Q: The target is a YbjN domain-containing protein from Acetatifactor, possibly just one domain of it: MTNIQAKAKIGQYLKEHFIRHQEDEDDGISRYTILYKGCENCPDKVLEACIWFYPDVMECRVYYNCNGAQWCRESGHRGELMRLLNFCNARVWICMDDGEGGALYRPGYLYTPRFYITEDDCFDITLTTMIPLDFYEMAPLETEDYITAACPELMDRLSIPVFSVLLGKASAEQAIGRVKEELFGESGQA

The starting design is a 66-residue minibinder: MKSIYSEREKDELEREFLKAGPKTPRQAELKTRIVNTVRAAKAARSSVIRRALEVQILESVAEWNA

Co-folded model of the target and the binder:
Amino acid sequence: MTNIQAKAKIGQYLKEHFIRHQEDEDDGISRYTILYKGCENCPDKVLEACIWFYPDVMECRVYYNCNGAQWCRESGHRGELMRLLNFCNARVWICMDDGEGGALYRPGYLYTPRFYITEDDCFDITLTTMIPLDFYEMAPLETEDYITAACPELMDRLSIPVFSVLLGKASAEQAIGRVKEELFGESGQA
Amino acid sequence: MKSIYSEREKDELEREFLKAGPKTPRQAELKTRIVNTVRAAKAARSSVIRRALEVQILESVAEWNA
């Protein structure tokens, strides 16, 4: 599968599901941008998702917009946030249920999200996944649902513990306990 | 409350706009978009997708009534 074919196929999926999106180029790389409005727990009540179509991979990012980044830039609690994100990198995965249950937050067989704060002047708190186009060709519907639904759903659920830490309302350990309870059904204590 | 429209309200919107008589080419486009977006929101399994589609419905209905 080429990146031109992958872009067309993602575009058709977005149109068929009536998901508004913008199309442009970023330094010669084709890109879709999606705004998920109605995320009531997010700083701007919106999540932004972008998909870049490189020759052999897609890069898919979901991040908190404008105020999320500004609060991150201005916070003295980024060290505690990095501890929370390190836990998320170690333990938080997505797999799509093939039937009736929706997304599950356990080891998936195709994709593992990565969480970080961008190192540039933007300070975007970001979920990213690099998706080989051969993997997309192998599992197209699962990949499409992962990119468009599962990733933004996870970031919406994480927004409360993320910003509780970033705003100094909770320690990293308290936020990790909350994530375990919300996503895994575990007690926050052993 | 995270949902803009109950399931009953989505059913009512679909029924209303299926019967609607558009007065302009833009209203004809909005009619089709509203009906399809309501159906997509009813079928959405993700709460993030459903809420995003409900915001799209709200905006399209507001434009229809403008």

Where does it sit?

A: Mainly its third helix lies across target Phe18, Tyr36 and Ala149, a patch bordered by basic Arg20 and Lys37 and acidic Glu153. All structures and outcomes here are predictions, untested by experiment.

Q: The start is our first running best. What happens with binder Lys2 to Ala plus Ile49 to Asn?

A: Lys2 has no steady target contact, while Ile49, in helix 3, rests against target Tyr36 and Ala149. Predicted binding is essentially unchanged, and neither swap is kept. Asn49 only grazes that patch and two hydrogen bonds elsewhere go, perhaps offset by binder Ala40 meeting target Phe18.

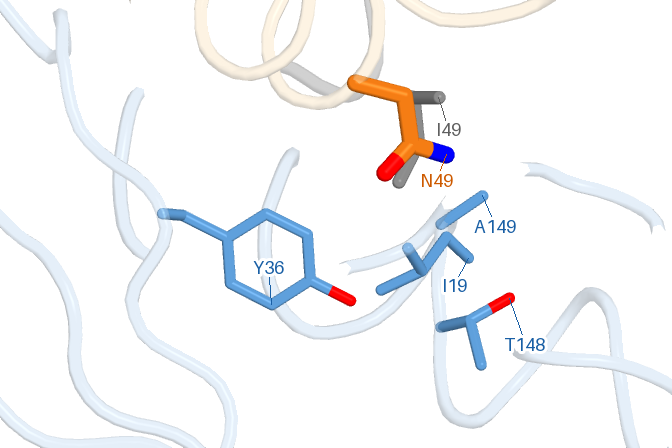
Ile49 to Asn, with the old side chain gray, the new one orange and target Ile19, Tyr36, Thr148 and Ala149 blue. Throughout, dashed lines are the polar contacts of just the one model drawn; the description keeps to bonds found in a majority of the models.

Q: What about Leu53 to Glu?

A: Leu53, in helix 3, lies against target Phe18. The swap is predicted to destabilize the complex and is dropped. No reliable pose emerges; a charge probably suits that aromatic ring poorly.

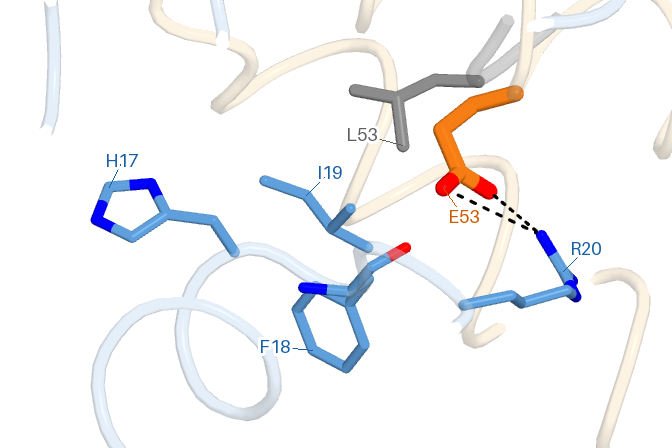
Leu53 to Glu beside target His17, Phe18, Ile19 and Arg20.

Q: And Ala52 to Pro with Leu53 to Ala?

A: These helix 3 neighbours touch target Tyr36 and Phe18, respectively. By the model, the variant is less likely to bind, and its placement is uncertain. Proline may distort the helix and alanine offers less hydrophobic surface, so either could be responsible.

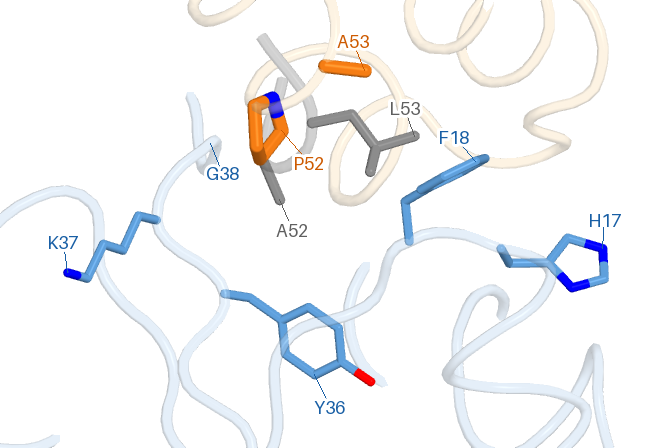
Ala52 to Pro and Leu53 to Ala near target Phe18, Tyr36 and Lys37.

Q: How does the round with Lys2 to Arg and Ser46 to Tyr go?

A: Lys2 has no steady partner. Ser46, in the loop before helix 3, touches target Ala149 and hydrogen-bonds to Glu153. Predicted binding is greatly improved, making this the running best. Tyr46 gives up that hydrogen bond but covers target Ala149, Ala150 and Glu153, where the small alanines plausibly leave room for a broad ring. Arg2 makes no lasting contact.

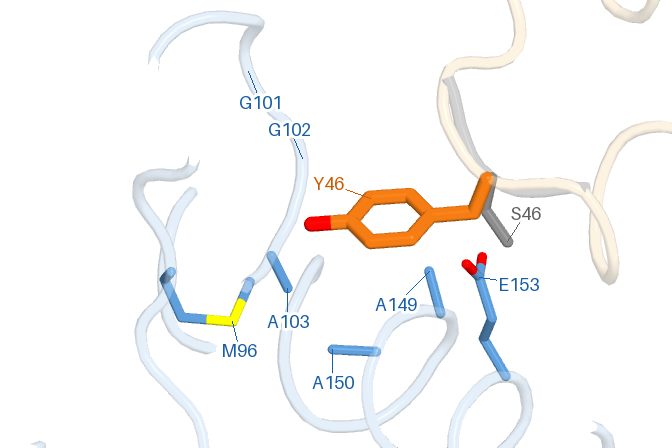
Ser46 to Tyr near target Ala103, Ala149, Ala150 and Glu153.

Q: What of Tyr46 to Trp with Ala52 to Arg?

A: Tyr46 covers that alanine patch, and Ala52 now just brushes target Tyr36 and Lys37. The pair is predicted to be severely damaging and is discarded. With no dependable pose, crowding at either position is only a guess, as is repulsion between Arg52 and target Lys37.

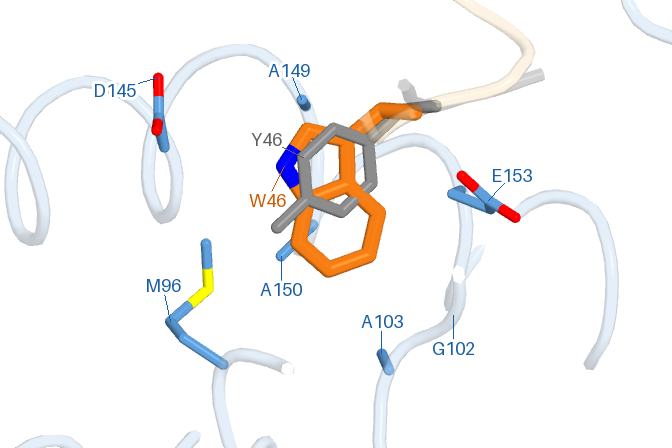
Tyr46 to Trp near target Met96, Ala149, Ala150 and Glu153.

Q: Suppose the only swap is Arg2 to Lys?

A: Arg2, in the opening loop, has no steady hold on the target. Predicted binding stays about level, so arginine remains. Lys2 finds no partner either, though binder Arg51 gains a salt bridge to target Asp156. This points to Tyr46 as the source of the earlier gain.

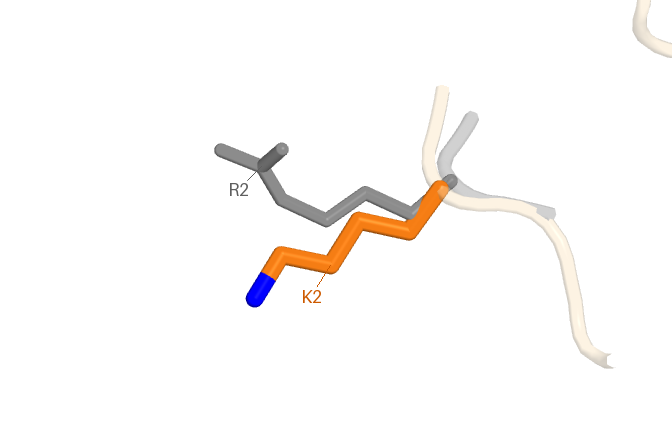
Arg2 to Lys, with no target residue close enough to draw.

Q: How about Glu7 to Gln and Ile49 to Val?

A: Glu7, in helix 1, lacks steady target contacts; Ile49 touches target Tyr36 and Ala149. The variant is predicted to bind more tightly and becomes the running best. Gln7 stays uninvolved and Val49 keeps only Ala149. Binder Ala52 gains a backbone-to-backbone hydrogen bond with target Lys37, and binder Arg51 meets target Glu40. The smaller valine may let the helix settle closer, but neither swap is tested alone.

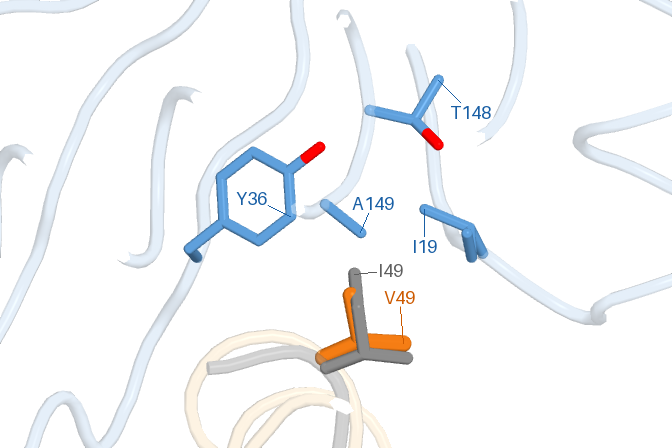
Ile49 to Val among target Ile19, Tyr36, Thr148 and Ala149.

Q: What does Asn36 to Asp do?

A: Asn36, in helix 2, leans on target Phe18. The swap is predicted to be tolerated, with no clear gain, and is not kept. Aspartate holds the same contact, probably because its shape is so similar.

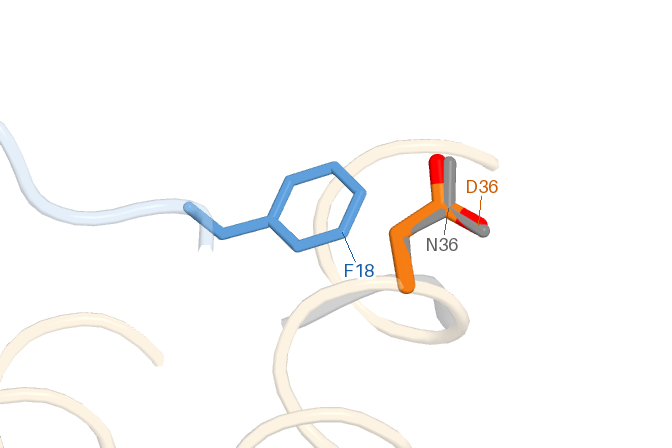
Asn36 to Asp beside target Phe18.

Q: And Arg2 to Lys on this running best?

A: Here Arg2 skims target Glu40. Predicted binding is again about the same, and arginine stays. Lysine skims Glu40 too, suggesting that either positive side chain serves.

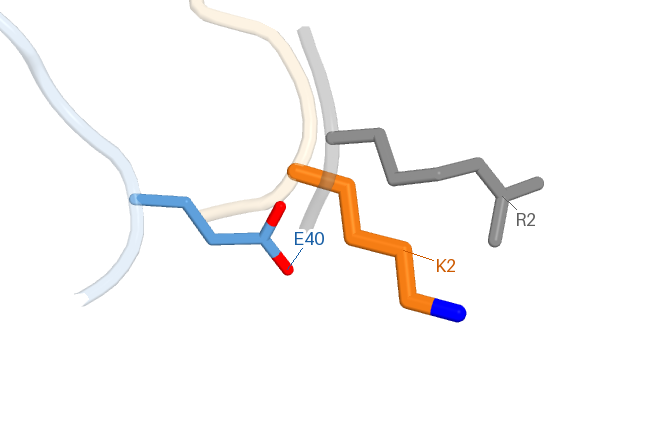
Arg2 to Lys near target Glu40.

Q: What comes of Arg2 to Val with Glu59 to Arg?

A: Arg2 has only that glancing contact, whereas Glu59, in helix 3, forms salt bridges with target Arg20 and Lys37. Predicted binding is sharply reduced, so both are dropped. The binder cannot be placed with confidence. A positive charge facing two basic residues is the likelier cause, although valine may contribute.

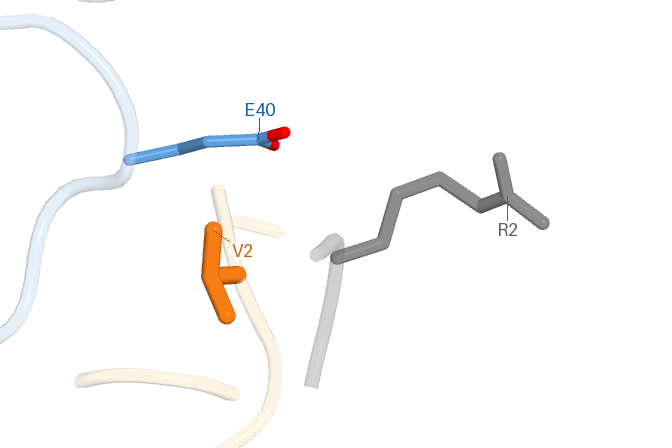
Arg2 to Val near target Glu40, with the variant laid onto the earlier design's pose.

Q: And Asn36 to Val with Glu59 to Asp?

A: Asn36 touches target Phe18, and Glu59 bridges the basic pair. This variant is predicted to bind more weakly and is set aside. Val36 still meets Phe18, but Asp59 loses both bridges and scarcely reaches target Arg20. Aspartate seems too short, though this round does not separate the swaps.

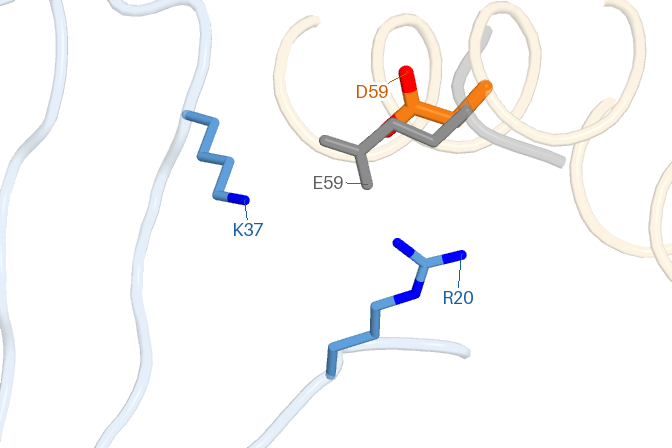
Glu59 to Asp beside target Arg20 and Lys37.

Q: What about Tyr46 to Met and Val49 to Tyr?

A: Tyr46 now spans target Gly102, Ala103, Ala149, Ala150 and Glu153, and Val49 touches Ala149. Together the swaps are predicted to destabilize the complex strongly, and neither is kept. Met46 loses Gly102 and Ala103, while Tyr49 reaches target Ile19 and hydrogen-bonds to the His17 backbone. Binder Ala52 and Gln56 lose their bonds to the backbone of target Lys37 and Arg20, so the bulk at 49 may displace the helix.

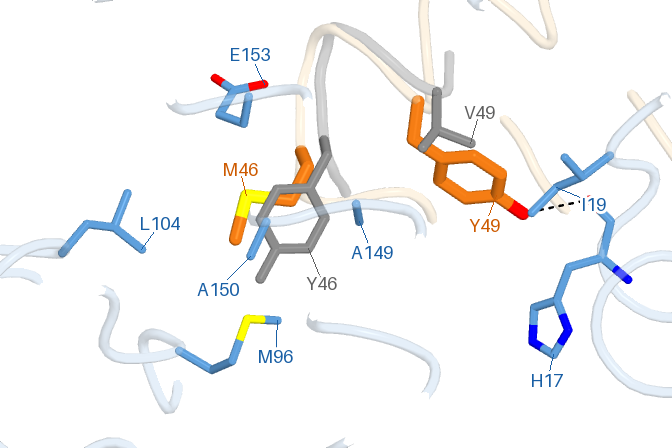
Tyr46 to Met and Val49 to Tyr near target His17, Ile19, Ala149 and Glu153.

Q: How does Tyr5 to Leu fare?

A: Tyr5, in the opening loop, has no persistent target contact. The swap is predicted to be advantageous and joins the running best. Leu5 has none either. Binder Leu53 adds target Ile19, while binder Arg51 stops resting against target Gly38 and Glu40. These contacts do not clearly explain the gain.

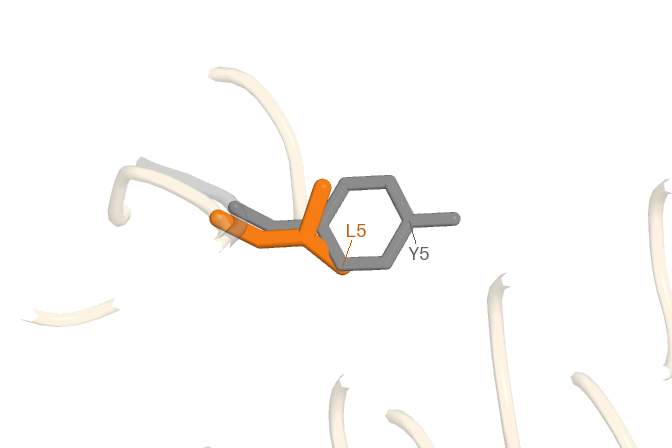
Tyr5 to Leu, with no target residue near enough to show.

Q: And Ala40 to Leu?

A: Ala40, in helix 2, sits against target Phe18. Predicted binding is reduced, so alanine stays. Leu40 touches target His17 as well as Phe18, but binder Leu53 loses target Ile19. The larger side chain may disturb the neighbouring fit.

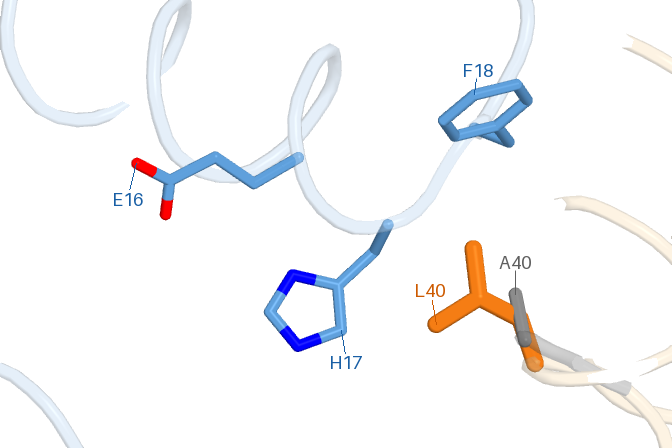
Ala40 to Leu beside target Glu16, His17 and Phe18.

Q: What about Met1 to Gly?

A: Met1, at the binder's tip, lightly brushes target Asp156 and Glu182. The predicted effect is neutral, and the swap is not kept. Gly1 grazes target Glu40 and binder Arg51 regains its packing against target Gly38 and Glu40, but the tip appears to matter little.

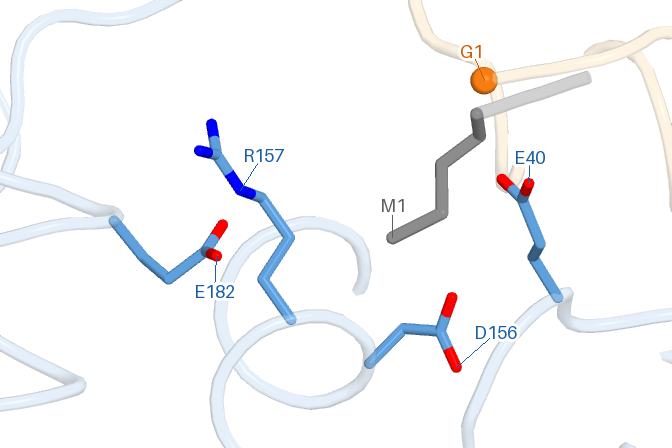
Met1 to Gly near target Glu40, Asp156, Arg157 and Glu182.

Q: Which design is best overall?

A: The one carrying Lys2 to Arg, Tyr5 to Leu, Glu7 to Gln, Ser46 to Tyr and Ile49 to Val. Its interface is confidently modelled, and it is predicted to bind far more tightly than the start: MRSILSQREKDELEREFLKAGPKTPRQAELKTRIVNTVRAAKAARYSVVRRALEVQILESVAEWNA

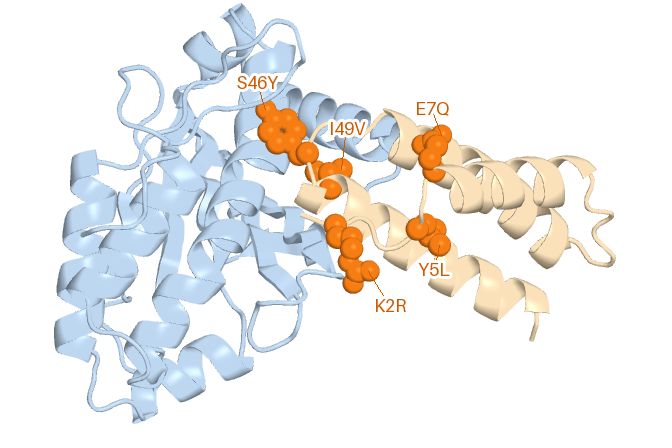
The whole final complex, with the target pale blue, the binder pale orange and side chains that differ from the start as orange spheres.

Q: So what does this target want from a binder?

A: The predictions favor tyrosine at binder position 46, over target Ala149 and Ala150; hydrophobic leucine at 53, against target Phe18 and Ile19; and glutamate at 59, long enough to bridge target Arg20 and Lys37. They also favor compact residues, valine at 49 and alanine at 40 and 52, with binder Ala52 and Gln56 hydrogen-bonding to the target's backbone.

They disfavor a negative charge at 53 and bulk at 40. Less certainly, since these swaps come in pairs, they disfavor tryptophan or methionine at 46, tyrosine at 49, proline or arginine at 52, alanine at 53, and a shorter or positive side chain at 59.